Biochemist: The target is an anti-sigma regulatory factor from Eubacteriales.

Target sequence: MKSADTVSLCIPLKAEYVSVVRLTASGVASRAGFDIDSIEDIKVALSEVLGKIIENQPSIDRINIDFVLQGDGISVNIDIPESIPDLFNNEEDKFALAIIKSLMDDMEMIRQDHIVITMVKKLGKAV

Starting minibinder sequence: SPPRESLRRRFGAIRLVVTLRGDGAILRFRFRAGGDDGPVVLERVYDVAADSSDALVAAIKDFVARWRELRQ

A model of the two together, with the target as the first chain:
Amino acid sequence: MKSADTVSLCIPLKAEYVSVVRLTASGVASRAGFDIDSIEDIKVALSEVLGKIIENQPSIDRINIDFVLQGDGISVNIDIPESIPDLFNNEEDKFALAIIKSLMDDMEMIRQDHIVITMVKKLGKAV
Amino acid sequence: SPPRESLRRRFGAIRLVVTLRGDGAILRFRFRAGGDDGPVVLERVYDVAADSSDALVAAIKDFVARWRELRQ
Repeated sequence: MKSADTVSLCIPLKAEYVSVVRLTASGVASRAGFDIDSIEDIKVALSEVLGKIIENQPSIDRINIDFVLQGDGISVNIDIPESIPDLFNNEEDKFALAIIKSLMDDMEMIRQDHIVITMVKKLGKAV
Repeated sequence: SPPRESLRRRFGAIRLVVTLRGDGAILRFRFRAGGDDGPVVLERVYDVAADSSDALVAAIKDFVARWRELRQ
């Protein structure tokens, strides 16, 4: 059984570190075989998600992001160890959410006492 | 009146301006050649129901598809 490669970031939750996440996403997505357009989609979706998290001013000072290289694409997991009731749950956020959903093949969000966001981009017709 | 102000968004090279009107939204997408100061070379306007997530996603996907065709 083959395990998926995972690249993990733990960065300060500040706007100036979004560029580090985008650079990492570019490198990982390139290694996964994505074209320039798909790499840009992943980077834009990440900027939208991280921007909204930062705008909500959570009390945490760090965030963990996992890039999981799958055989047919990439899964990006963002774990926020804090409840943010309004995140992607208000009228202003619906446009950011629509942008993310238009660029990624899947987006799921589990919210309880903390938040896990999972975004998936599939390689073209890969299987 | 401030309740109907445009919402401005930018994603990648595409600029979106949203104007809320009644029960709908006007989505204006623009792409400029040569960066932020260049001429507008693609612009589309979509009139969608403000409470339709599917319509918002469809409009964004349509513009992105046309933008990618233009770049070829």

Structural biologist: All structures here, and all gains or losses in binding, are computed rather than measured.

Biochemist: Is binding up, down or flat after Leu20Pro and Arg68Pro in the binder?

Structural biologist: Far down, by prediction. In the starting design, Leu20 on strand 2 grazes target Phe95, while Arg68 on the helix forms salt bridges with target Asp37 and Asp41 and hydrogen-bonds to the Asp37 backbone. The mutant cannot be placed reliably on the target. Proline can disrupt both strands and helices, so either mutation could be responsible. The starting design remains the parent sequence.

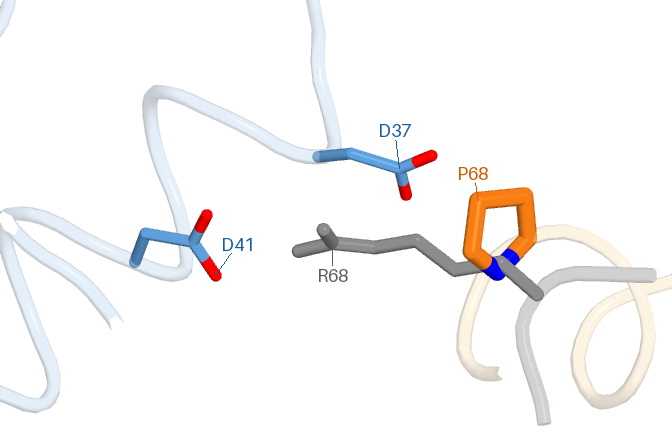
Arg68Pro is overlaid on the parent's pose near target Asp37 and Asp41, with the old side chain gray, the new one orange and target residues blue. Each close-up shows one of several predicted models, with close polar atoms joined by dashes; the description keeps to bonds found in a majority of the models.

Biochemist: Would Ser53Leu make the binder better?

Structural biologist: Probably, yes. Ser53, on the binder's helix, has no stable contact with the target, whereas leucine lies against target Leu97, Ala98 and Lys101. It likely helps by covering a nonpolar patch that serine leaves open. Ser53Leu joins the parent sequence.

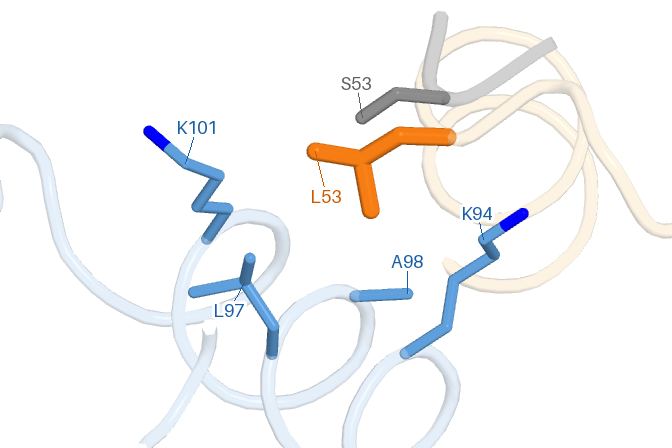
Ser53Leu is shown with target Lys94, Leu97, Ala98 and Lys101.

Biochemist: Does Leu53Phe with Lys61Thr weaken binding?

Structural biologist: Yes, it is predicted to. Phe53 meets the same target residues as leucine, but farther along the helix, Thr61 only brushes target Ser102, where lysine rests against it. Binder Leu20 also loses its packing against target Phe95. The two mutations' effects cannot be separated, and neither is kept.

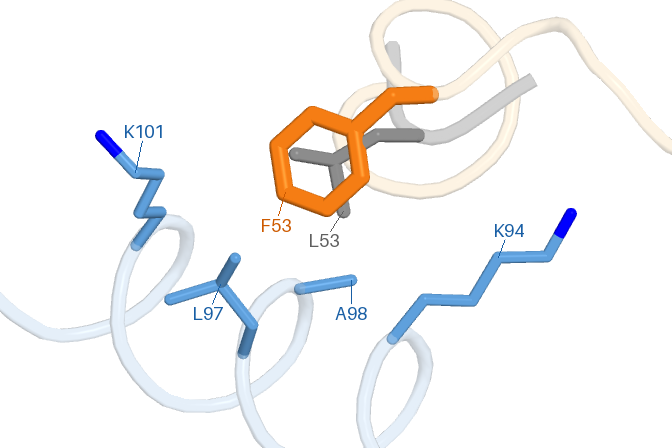
Leu53Phe is shown with target Leu97, Ala98 and Lys101.

Biochemist: True or false: Asp51Val with Arg68Asn would cost the binder some binding.

Structural biologist: True, the predicted loss is large, and the parent sequence stays. Binder Asp51 sits in a loop and hardly reaches target Lys94, while Arg68 pairs with target Asp37 and Asp41. Removing that positive charge is a plausible cause, but the mutant has no dependable bound structure to check it against.

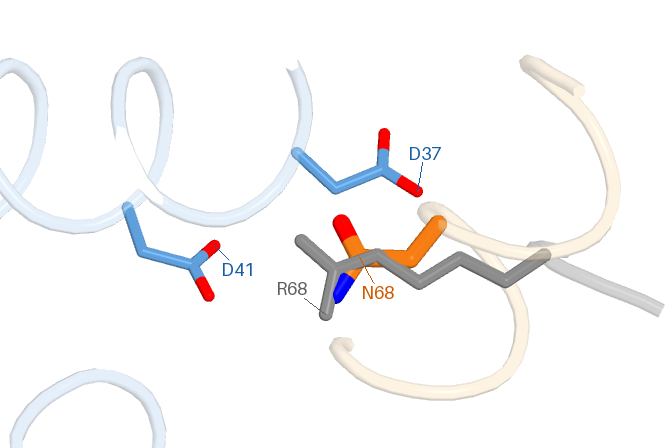
Arg68Asn is overlaid on the parent's pose beside target Asp37 and Asp41.

Biochemist: Does Val57Trp weaken the interaction with the target?

Structural biologist: Yes, severely in the model, so it is dropped. Val57 on the binder's helix nestles against target Ala98 and Ser102. With tryptophan, no convincing arrangement of the complex emerges. Its large ring probably lacks room between the helices.

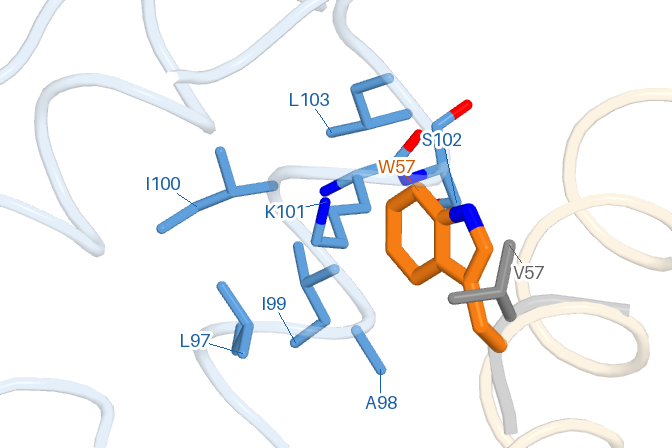
Val57Trp is overlaid on the parent's pose beside target residues Leu97 through Leu103.

Biochemist: Up, down or flat after Phe11Met?

Structural biologist: About flat, as computed. On binder strand 1, Phe11 touches target Val44, and methionine touches target Ile99 instead. Trading one hydrophobic contact for another seems to balance out, and the parent sequence keeps Phe11.

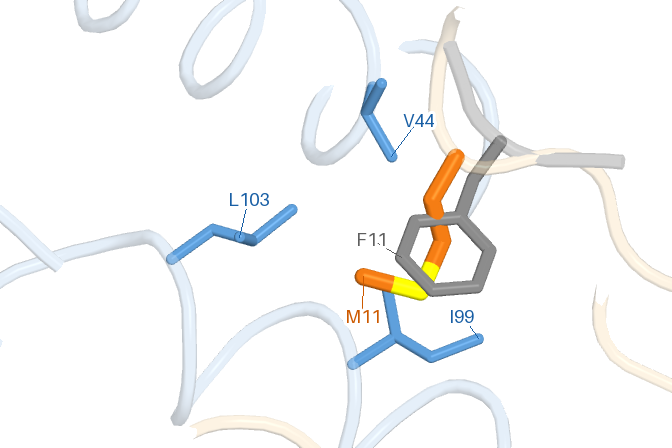
Phe11Met is shown with target Val44, Ile99 and Leu103.

Biochemist: Would Val57Leu improve the binder?

Structural biologist: Probably not; it is predicted to be far worse, so valine stays. Valine fits against target Ala98 and Ser102, but the leucine mutant's placement is uncertain. Both are hydrophobic, which suggests that shape matters here and that even a little extra length is too much.

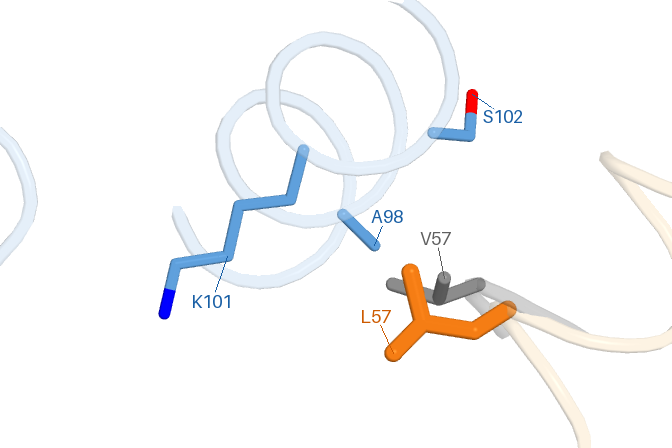
Val57Leu is shown with target Ala98, Lys101 and Ser102.

Biochemist: Do Ser6Val and Phe11Leu together weaken binding?

Structural biologist: No, they greatly strengthen predicted binding. Both lie on binder strand 1. Ser6 has no lasting partner, but valine reaches target Phe95. Leu11 exchanges phenylalanine's contact with target Val44 for one with target Ile99, which binder Leu16 now meets too. Fuller coverage of this hydrophobic surface may explain the gain, though neither mutation can take the credit alone. Both enter the parent sequence.

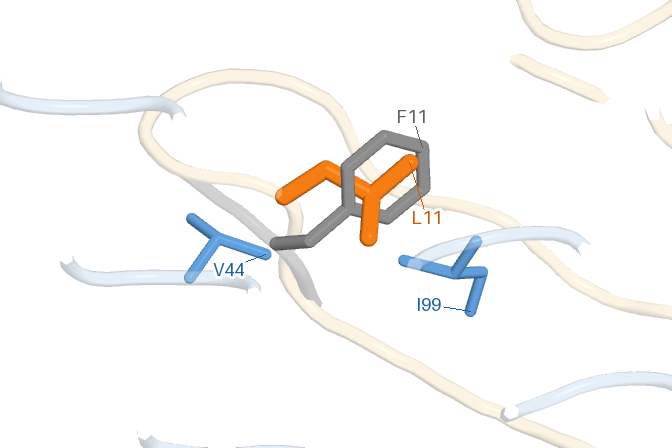
Phe11Leu is shown with target Val44 and Ile99.

Biochemist: True or false: Arg68His would cost some binding.

Structural biologist: True, much of the computed binding is lost. Histidine still touches target Asp37, but the salt bridges to Asp37 and Asp41 disappear. It is shorter than arginine and mostly neutral, so this acidic patch seems to need a long, positive side chain. Arg68 stays.

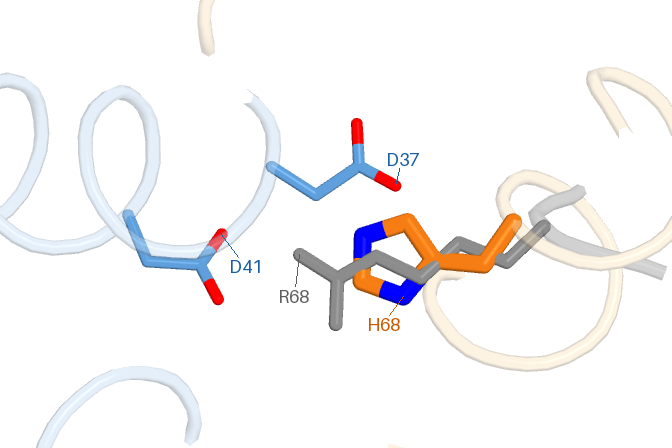
Arg68His is shown with target Asp37 and Asp41.

Biochemist: Does Leu53Gln with Val57Tyr weaken the interaction?

Structural biologist: Yes, it is expected to weaken sharply. Gln53 gives up leucine's packing against target Leu97, Ala98 and Lys101, and merely skims Lys94 and Ala98. Tyr57 keeps target Ala98 and Lys101 but loses Ser102. Binder Leu7 picks up target Glu92, while binder Val6, Arg9 and Leu56 lose target Phe95, Ile99 and Ala98, respectively. Added polarity and bulk may together unsettle the interface. Neither mutation is kept.

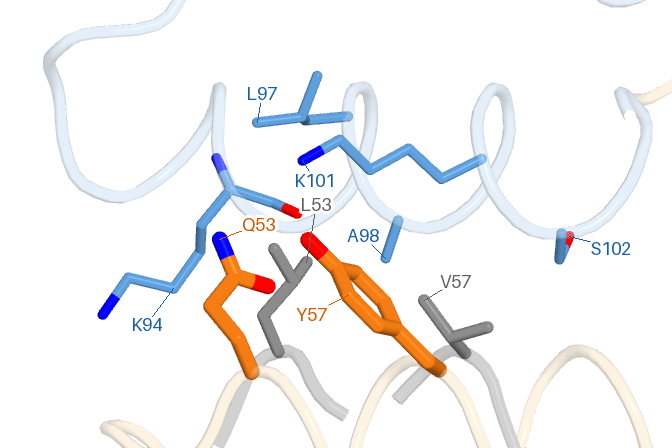
Val57Tyr and Leu53Gln are shown with target Lys94, Leu97, Ala98, Lys101 and Ser102.

Biochemist: And binding after Lys61Asp: up, down or flat?

Structural biologist: Down, in the prediction. Aspartate replaces lysine's packing against target Ser102 with a hydrogen bond, but binder Val57 loses target Lys101. Although binder Trp67 gains contact with target Asp37, binder Arg68 loses its packing and salt bridge there and sits near the like charge of target Lys121. Those costs apparently outweigh the new bond, so Lys61 remains.

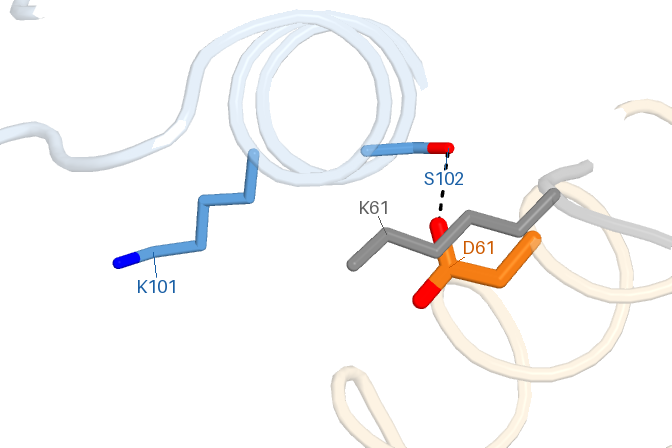
Lys61Asp is shown with target Lys101 and Ser102.

Biochemist: Would Leu20Met with Leu56Asp make a better binder?

Structural biologist: Probably not; the modelled mutant is much worse and is set aside. Leu56 on the binder's helix lies against target Lys94, Phe95 and Ala98. Aspartate forms a salt bridge with Lys94 and keeps Phe95, but loses Ala98. Met20 lacks leucine's contact with target Phe95, binder Val57 loses target Lys101, and binder Asp51 comes near the similarly charged target Glu91. One salt bridge is probably poor compensation for the lost nonpolar packing.

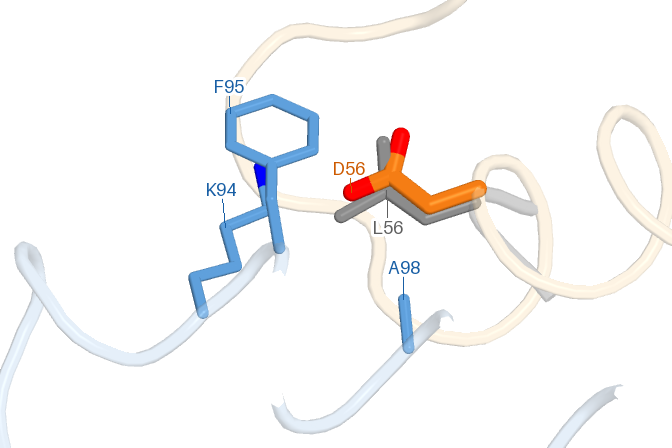
Leu56Asp is shown with target Lys94, Phe95 and Ala98.

Biochemist: Does Val18Leu weaken binding?

Structural biologist: Yes, predicted binding falls steeply. Either side chain on binder strand 2 touches target Phe95. With leucine, however, binder Val6 loses Phe95, and binder Arg9 and Leu16 lose target Ile99. The longer side chain may hold its neighbours away from the target. The parent sequence keeps Val18.

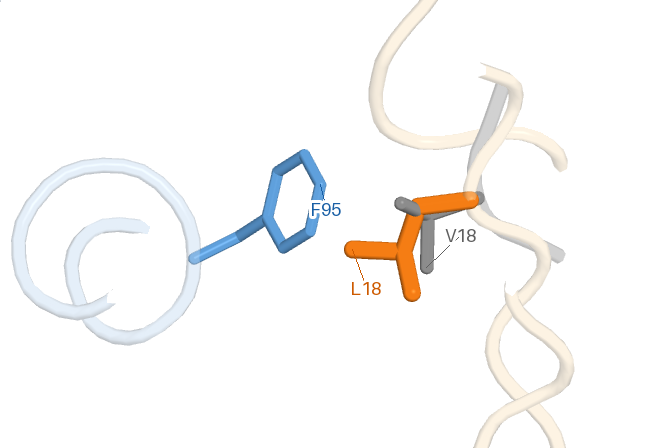
Val18Leu is shown with target Phe95.

Biochemist: True or false: Leu7Phe with Phe31Val would sacrifice some binding.

Structural biologist: False; the mutant is predicted to gain binding. On binder strand 1, Leu7 contacts target Phe95, while phenylalanine spans Phe95, Ala96 and Ile99, though binder Leu16 loses Ile99. Position 31, on strand 3, has no consistent target contact before or after. The broader ring at 7 is an appealing explanation, but an indirect effect of Val31 is possible. Both are carried forward.

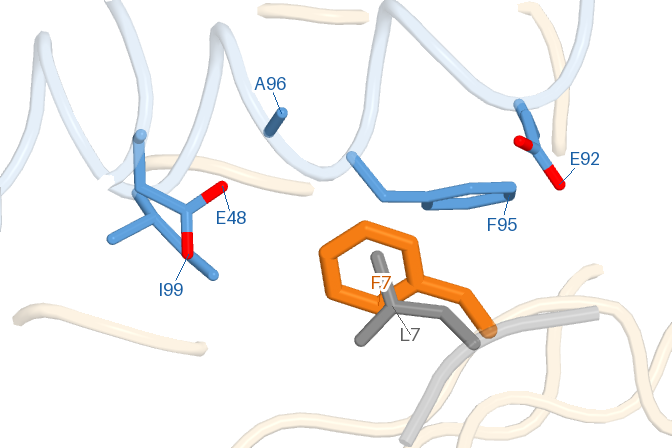
Leu7Phe is shown with target Glu48, Glu92, Phe95, Ala96 and Ile99.

Biochemist: Do Phe7Trp and Leu20Phe weaken the interaction?

Structural biologist: Yes, the computed interaction is weaker. Trp7 retains target Phe95 and Ile99 but loses Ala96. Phe20 settles against target Phe95, where leucine only grazes Glu91 and Phe95, yet binder Val6 loses its own Phe95 contact. Two larger rings may crowd this area. The parent sequence is unchanged.

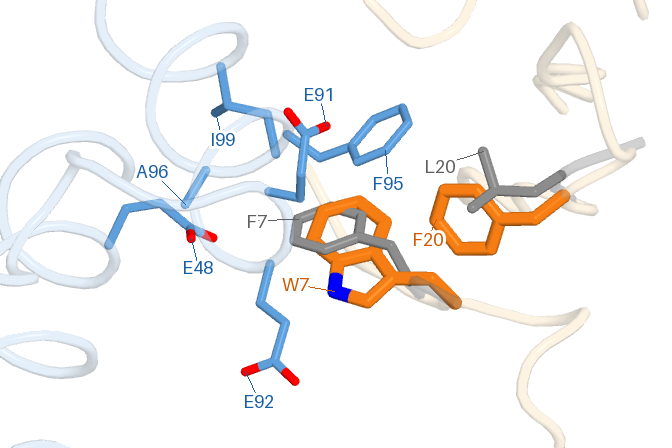
Phe7Trp and Leu20Phe are shown with target Glu91, Phe95, Ala96 and Ile99.

Biochemist: Is binding up, down or flat with Gly12Ser and Val57Thr?

Structural biologist: Essentially flat, by prediction. In a binder loop, Ser12 rests against target Glu40, which glycine scarcely reaches. Thr57 keeps target Lys101 and Ser102 but loses Ala98. Threonine's valine-like size and branching may make it acceptable, although the two mutations could also offset each other. Neither is adopted.

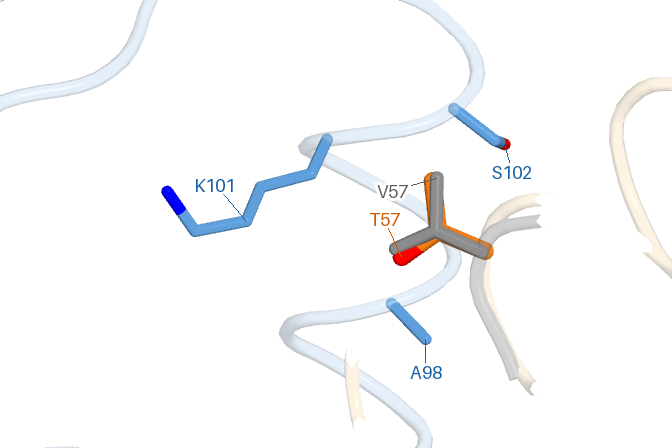
Val57Thr is shown with target Ala98, Lys101 and Ser102.

Biochemist: Would Ile60Asn with Arg68His make the binder better?

Structural biologist: Probably not; it looks far worse in the model and is not kept. Ile60 on the binder's helix covers target Ala98, Ile99 and Ser102, while asparagine retains only Ile99. His68 touches target Asp37 without arginine's salt bridges. New contacts from binder Leu11 to target Val44 and binder Leu16 to target Ile99 do not rescue it. Arg68His is very damaging alone, so the share due to Ile60Asn is unclear.

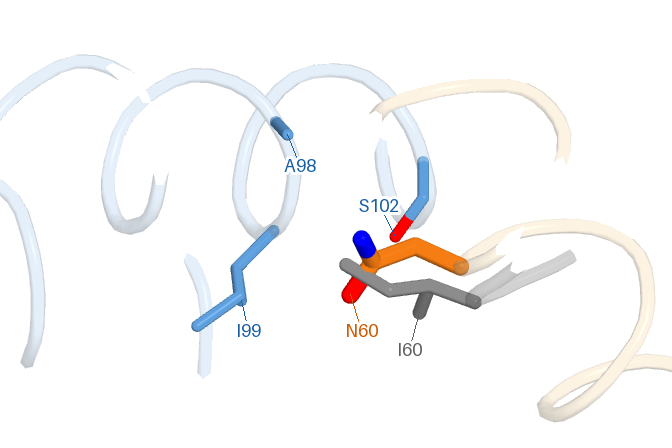
Ile60Asn is shown with target Ala98, Ile99 and Ser102.

Biochemist: Which sequence ranks highest overall?

Structural biologist: The one with Ser6Val, Leu7Phe, Phe11Leu, Phe31Val and Ser53Leu. It ranks far above the start, and its interface is predicted with confidence.

Final sequence: SPPREVFRRRLGAIRLVVTLRGDGAILRFRVRAGGDDGPVVLERVYDVAADSLDALVAAIKDFVARWRELRQ

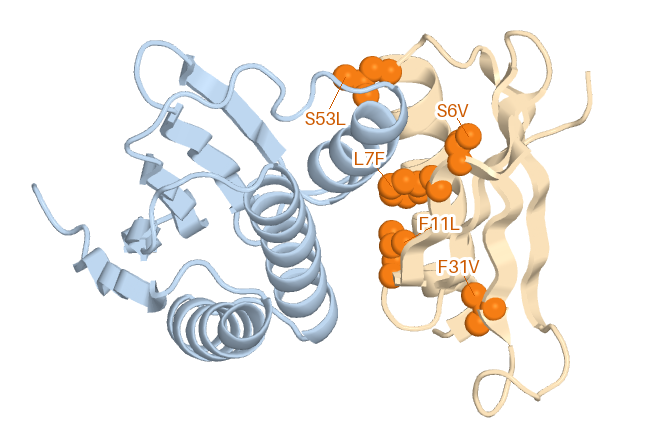
The final complex is shown with the target pale blue, the binder pale orange and side chains that differ from the start as orange spheres.

Biochemist: What does this target want from a binder?

Structural biologist: The predictions favor closely fitted hydrophobic coverage of the target helix from Lys94 to Ser102. From the binder's strands, Val6, Phe7 and Val18 gather around target Phe95, while Phe7 and Leu11 meet target Ile99. From its helix, Leu53, Leu56, Val57 and Ile60 continue that coverage, with leucine at 53 helping on its own. Positions 18 and 57 appear to need small, beta-branched side chains.

Around that core, the predictions favor arginine at binder position 68 for target Asp37 and Asp41, and lysine at 61 beside target Ser102. Binder Arg9 and Arg71 form salt bridges with target Glu48 and Asp37, and the backbone of binder Ala50 hydrogen-bonds to target Lys94, though no mutant tests those positions.

They argue against extra bulk at binder positions 18 and 57, aspartate at 61 and loss of the charge at 68. With less certainty, since these mutations come in pairs, they also disfavor polar replacements at 53, 56 and 60, larger rings around target Phe95, and proline within the binder's strands or helix.